# Side-chain replacements in a minibinder against a bacterial protein

The target was a bacterial carboxypeptidase regulatory-like domain-containing protein.

Target sequence: MNKLLFAVVFASFLASACSSGGPVNYPVAGEVILDGKPVGNKDDAVIRFETTDNKGNTSESFVVEGKYLVKLTEGNYKVSLTWSKKTGKILKTKIAGPGQESEEIIQMIPVKYGAQSTLKRDISAKNLRHDFDLKSK

Starting minibinder sequence: DDLEKRIDDKIEKVLKEDDIEVDESEKKKIYDEVLDFIKDDDDFDDEFIEILIKQIIRKILREKKKKQ

Folding the sequences together gives this model.
Amino acid sequence: MNKLLFAVVFASFLASACSSGGPVNYPVAGEVILDGKPVGNKDDAVIRFETTDNKGNTSESFVVEGKYLVKLTEGNYKVSLTWSKKTGKILKTKIAGPGQESEEIIQMIPVKYGAQSTLKRDISAKNLRHDFDLKSK
Amino acid sequence: DDLEKRIDDKIEKVLKEDDIEVDESEKKKIYDEVLDFIKDDDDFDDEFIEILIKQIIRKILREKKKKQ
């Protein structure tokens, strides 16, 4: 309820992360919105962070109610999002061979943010909040 | 100690709200993964803990569907 409490928790996080030697995982969080609506409501939605060089790991997390929380090392990342929804409709043709069942899948996120994503983010100890405001057009 | 109870209460809350059934082994996995994520920082508020729990639950449910 009080947004000041949220900021205090975030600051405490940063202080804890600064003392370690070697690669350190930082808690990265943010919101993912598509056309003003939160992403990932009871369907499979995934955010992926893929390093663009050899500075960190590739990691993924579910997006739940428009929010994600993932641990990442510092570095430059390509970000991609997918949100696949199974409709429950079984696709059939007039000529169906044995074992030719398929379920219809609708892609909720435009491919320009998924397989063809050019989204980039720089993750550092001072830059742990990353929001994504996406448009379907 | 209070953190552990907060985590347990939030797990039960989320499972009931979303009408999700998991066995005791899966509940322990959820609890252990939450603790591992937050570790020695007990300043996490309830909103963060709930999001993390929901993320873990979705991972578990996806894995169960793959095995069917």

All structures and binding effects described here came from computational prediction, not from laboratory measurement.

## The binder loop and the middle of helix 3

Round 1 made the replacement F44->L in a binder loop, where the phenylalanine had no stable contact with the target. The variant was predicted to gain affinity and became the parent sequence. L44 rested against P27 in a target strand, while binder D41 also reached P27 and binder R62 met target D44. The smaller leucine probably let the loop settle against the nonpolar proline ring.

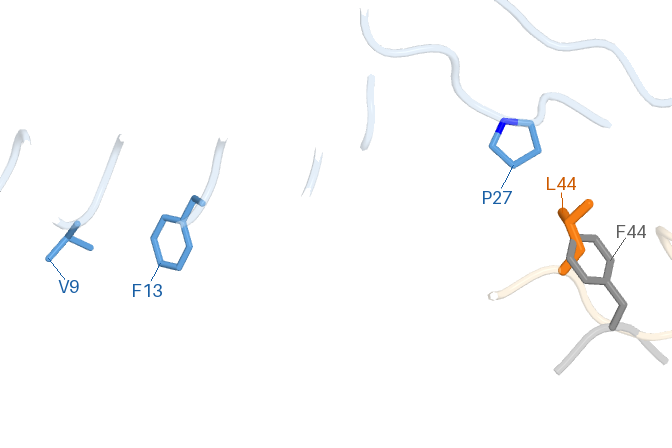
F44->L near target V9, F13 and P27, with the old side chain in gray, the new one in orange and target residues in blue. Throughout, dashed lines are the polar contacts of just the one model drawn; the description keeps to bonds found in a majority of the models.

Round 2 introduced K54->E/Q55->L in helix 3. K54 had touched target V64 and formed a salt bridge with target E65, while Q55 had hydrogen-bonded to target S61 and the backbone of F62 and L69. In the prediction, the pair seemed to hurt binding severely, and it was discarded. The variant could not be placed reliably on the target. Glutamate would be expected to repel target E65, and a leucine side chain cannot form hydrogen bonds, but the two effects were not separated.

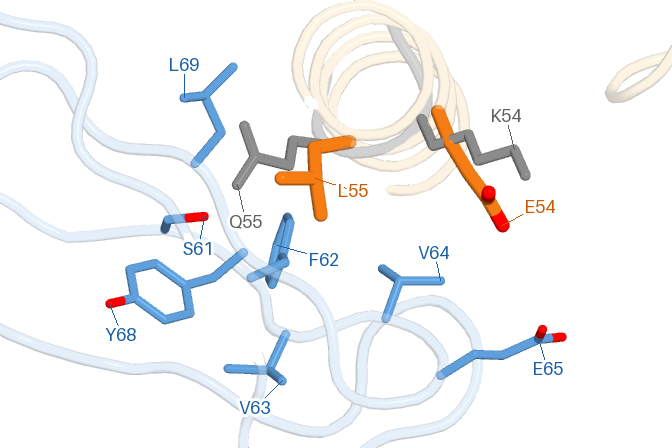
K54->E/Q55->L with target S61, F62, V64, E65 and L69.

Round 3 combined L44->W/Q55->K, altering the leucine on target P27 and the glutamine bonded to target S61, F62 and L69. With both in place, modelled binding was far weaker than for the parent sequence, which was retained. No dependable binding arrangement emerged. Tryptophan may have been too bulky for the loop site, or lysine, which cannot both donate and accept hydrogen bonds as an amide does, may have been a poor substitute for glutamine.

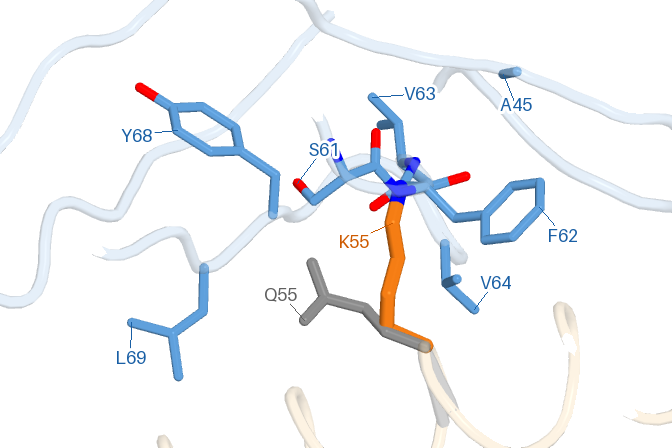
Q55->K with target S61, F62, V64 and L69, the variant superimposed on the earlier design's pose.

## Around target K71 and D44

Round 4 tested F37->E in helix 2. The phenylalanine had lain against target L69 and K71, with a backbone hydrogen bond to K71. The variant's interface was computed to bind worse, and it was not kept. E37 preserved the backbone bond and added a salt bridge to K71, but the packing disappeared and the binder shifted. An ion pair apparently could not compensate for an aromatic ring covering the leucine and the aliphatic part of the lysine.

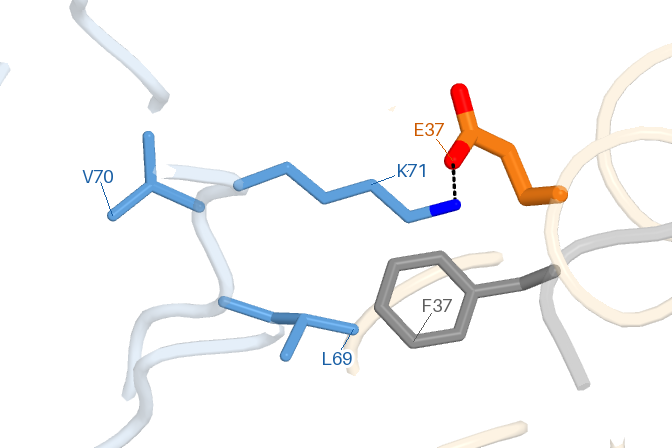
F37->E beside target L69, V70 and K71.

Round 5 placed D40->Q/L44->N in the loop, where D40 had only grazed target K71 and L44 had covered target P27. Swapped into the parent sequence, the pair impaired predicted binding and was dropped. Q40 hydrogen-bonded to K71, whereas N44 made no lasting contact. Loss of nonpolar packing on the proline was a plausible cause, although removal of the charge at position 40 could also have mattered.

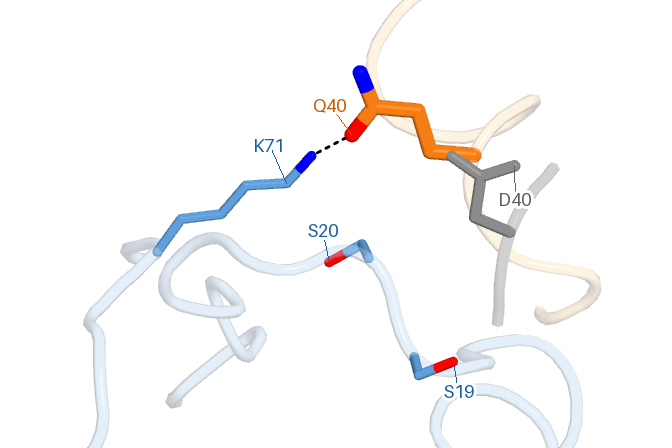
D40->Q with target S19, S20 and K71.

Round 6 examined R62->H in helix 3, where the arginine had leaned on target D44 and formed a salt bridge with it. Modelled engagement with the target likely remained steady, and the parent sequence was left unchanged. H62 hydrogen-bonded to D44 and packed against target F62, which together may have made up for the lost salt bridge.

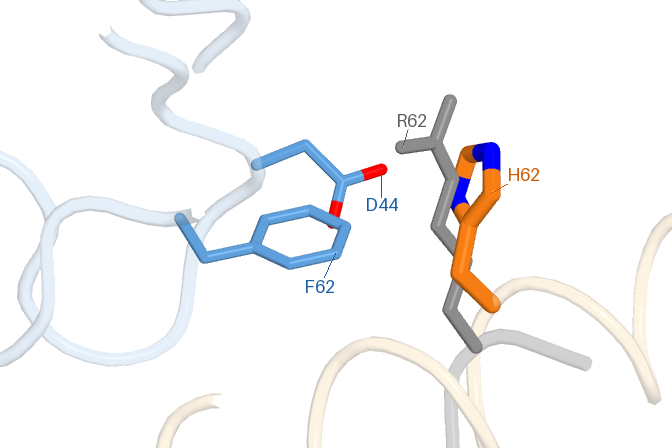
R62->H beside target D44 and F62.

Round 7 paired D41->L/I51->V. In the loop, D41 had touched target P27, and in helix 3, I51 had contacted target K67 and Y68. The variant was expected to gain affinity, and both replacements were carried forward. L41 spread across target Y26, P27 and K71, while V51 kept the isoleucine's partners. Binder F37 additionally reached target V70, and binder D40 formed a salt bridge with K71. The contacts suggested that leucine suited this largely nonpolar patch better than aspartate, although neither replacement was tested alone.

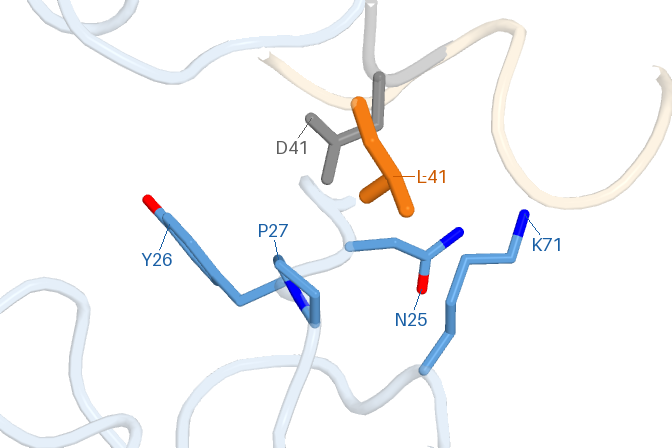
D41->L with target N25, Y26, P27 and K71.

## Helices 2 and 3 and the target strand bearing K67

Round 8 introduced F37->M/V51->M. F37 had covered target L69, V70 and K71, and V51 had sat against target K67 and Y68. This combination appeared to hurt computed binding greatly and was set aside. The binder's position became too uncertain to assign contacts. Flexible methionines may have matched the strand less well than a flat ring and a compact branched side chain, but either replacement could have been responsible.

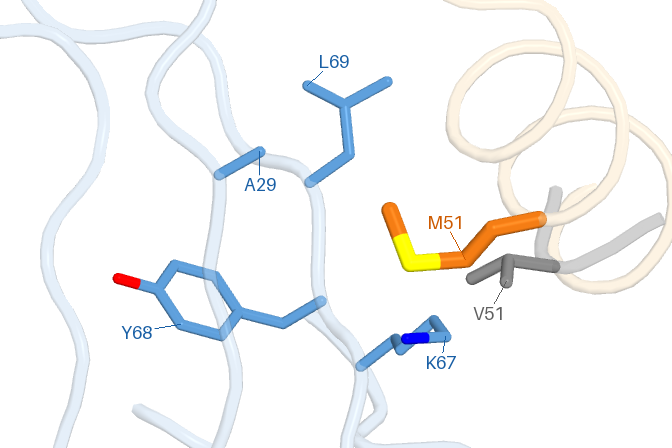
V51->M with target A29, K67, Y68 and L69.

Round 9 made the single replacement I56->F at a helix 3 position without persistent target contact. With it in place, predicted binding was weaker than for the parent sequence, so isoleucine stayed. F56 did not engage the target either, but binder L41 lost its contact with target Y26. Any effect was presumably indirect, perhaps through packing within this version of the binder.

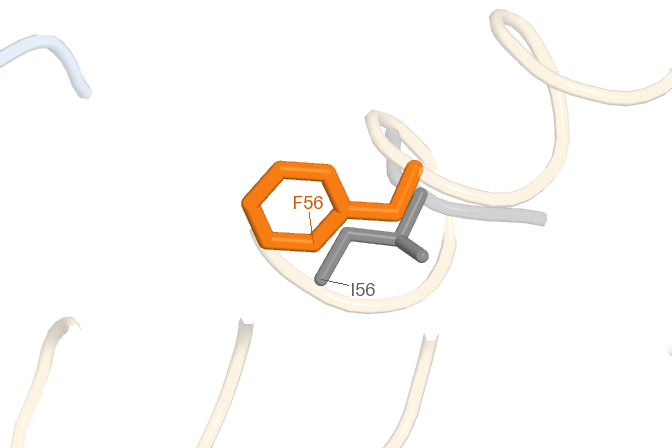
I56->F, with no target residue near enough to be drawn.

Round 10 tested E47->N/R62->E in helix 3. E47 had formed a salt bridge with target K67, and R62 had paired with target D44 while touching target F62. The resulting interface was predicted to bind far worse, and the variant was rejected. The binder adopted a different orientation, in which N47 only brushed K67 and E62 had no stable partner. Lost charge complementarity was a likely explanation, possibly compounded by repulsion between binder E62 and target D44.

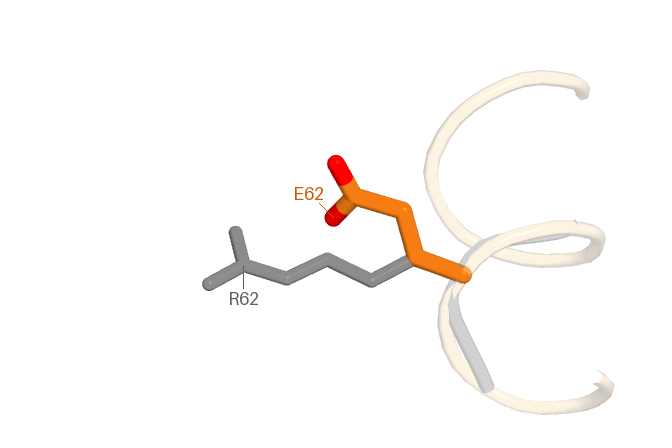
R62->E, with the old binder superimposed on the new pose and no target residue close enough to show.

Round 11 applied E47->L alone, again replacing the salt-bridge partner of target K67. Introduced into the parent sequence, the change impaired modelled binding and was not adopted. L47 found no steady contact, and packing was also lost between binder L41 and target Y26 and between binder Q55 and target F62. The glutamate's charge thus seemed to supply something that a hydrophobic side chain could not.

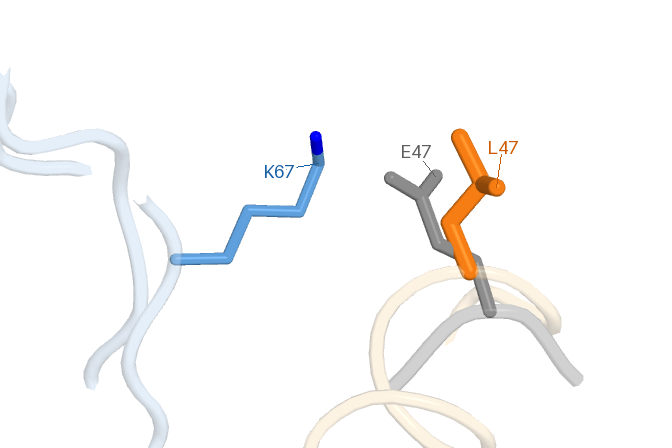
E47->L near target K67.

Round 12 combined F37->M/K54->R. F37 had lain along target L69, V70 and K71, and K54 had contacted target V64 and E65. Predicted engagement likely faded sharply, and the parent sequence stood. No trustworthy placement of the binder was obtained. Since arginine preserved the positive charge and F37->M had also featured in round 8, suspicion fell on the loss of the aromatic ring, although that replacement was never isolated.

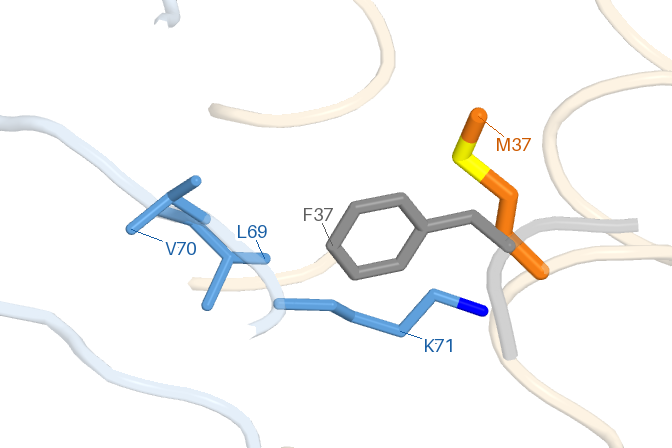
F37->M with target L69, V70 and K71, the variant overlaid on the earlier design's pose.

Round 13 made the replacement E47->K, reversing the charge that had paired with target K67. The variant was predicted to lose a great deal of affinity and was discarded. K47 lay against K67, bringing like charges together, and the binder shifted. Binder D36, F37 and L41 gained contacts with target K71, P27 and L128, respectively, and binder D18 moved away from the like-charged target E65. However, target K71 lost its backbone hydrogen bond with F37 and its salt bridge with D40. The larger penalty than with leucine suggested that repulsion added to the cost of losing the ion pair.

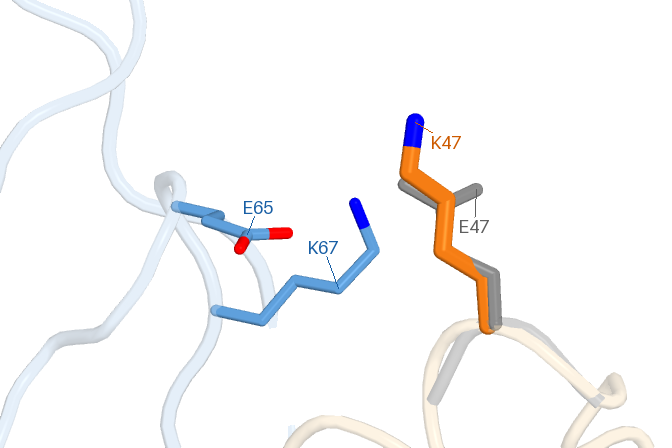
E47->K with target E65 and K67, the old binder overlaid on the new pose.

## The interface rim and positions beyond it

Round 14 introduced D1->S/K65->E at the binder's N terminus and in helix 3, where neither residue had consistently touched the target. The pair seemed to help predicted binding and entered the parent sequence. S1 remained without a partner, binder E65 made only glancing contact with target K86, and binder Q55 stopped packing against target F62. An acid near K86 might have been electrostatically favorable, but the contacts did not clearly explain the gain or assign it to either replacement.

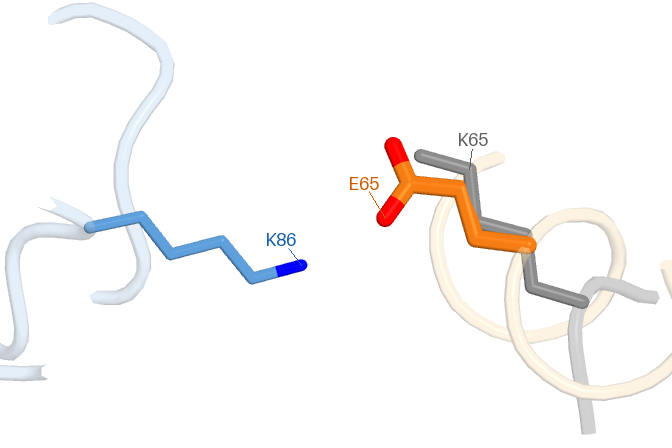
Binder K65->E near target K86.

Round 15 tested I38->L/F48->Q. I38, in helix 2, had no regular target contact, and F48, in helix 3, had rested on target A29. The variant's interface was computed to bind better, and both replacements were kept. L38 still made no stable contact, and Q48 only skimmed target A29 and L69. Binder Q55 gained packing against target V64, while binder R58 lost it. A small adjustment of helix 3 was possible, but these contacts offered no clear cause.

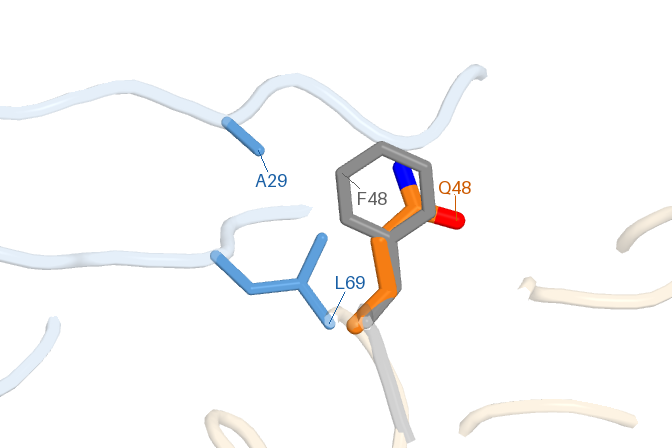
F48->Q with target A29 and L69.

Round 16 paired K39->Y/I56->F at positions in helices 2 and 3 that lacked steady target contacts. Swapped into the parent sequence, they did not appreciably alter predicted binding and were not carried forward. Neither aromatic residue engaged the target. The penalty seen for I56->F in round 9 may have been offset by Y39 or by the intervening replacements.

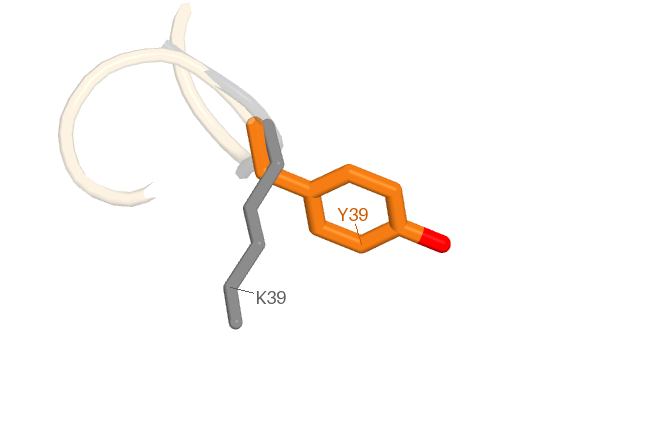
K39->Y, with no target residue within drawing range.

Round 17 made D8->A/E50->T in helices 1 and 3, replacing acidic residues that had no lasting target partners. Modelled engagement likely held steady, and the parent sequence was retained. A8 and T50 likewise made no stable contact, consistent with these positions contributing little to the interface.

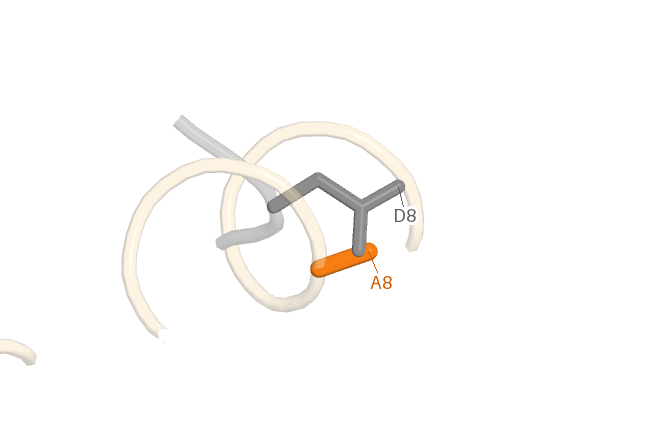
D8->A, with no target residue close enough to appear.

## The whole interface

The best design was the one obtained in round 15, carrying D1->S/I38->L/D41->L/F44->L/F48->Q/I51->V/K65->E. It was predicted to bind far better than the starting design, and its interface was modelled with confidence.

Final sequence: SDLEKRIDDKIEKVLKEDDIEVDESEKKKIYDEVLDFLKDLDDLDDEQIEVLIKQIIRKILREKEKKQ

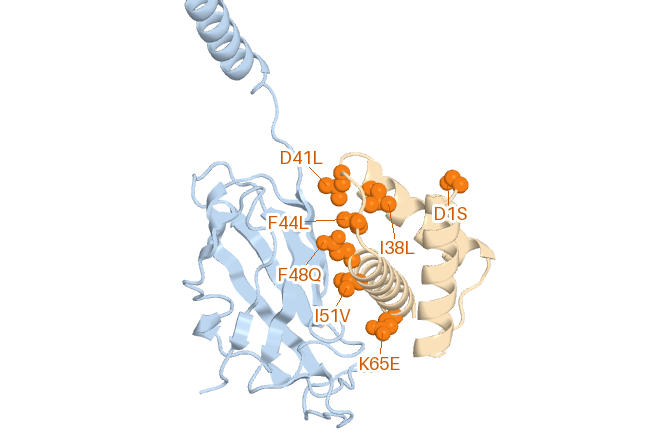
The final complex, with the target in pale blue, the binder in pale orange and side chains differing from the start as orange spheres.

The predictions favored a binder that laid nonpolar side chains across the target's strands. Phenylalanine was preferred at binder position 37, over target L69, V70 and K71. Leucines at loop positions 41 and 44 covered the patch around target P27, and binder V51 and L52 met target K67, Y68 and L69.

Around this packing, the favored design matched the target's polar groups. Binder Q55 hydrogen-bonded to target S61 and the backbone of F62 and L69. Acidic binder residues D40 and E47 paired with target K71 and K67, and basic binder residues K54 and R62 with target E65 and D44, although histidine served about equally well at position 62. Binder R58 and K59, which were never varied, lay against target F62, with R58 also bonding to the backbone of target K42.

The clearest changes to avoid, according to the predictions, were glutamate at binder position 37 and leucine or especially lysine at 47. Paired replacements argued more tentatively against methionine at 37 or 51, tryptophan or asparagine at 44, acids at 54 or 62, and any loss of the glutamine at 55.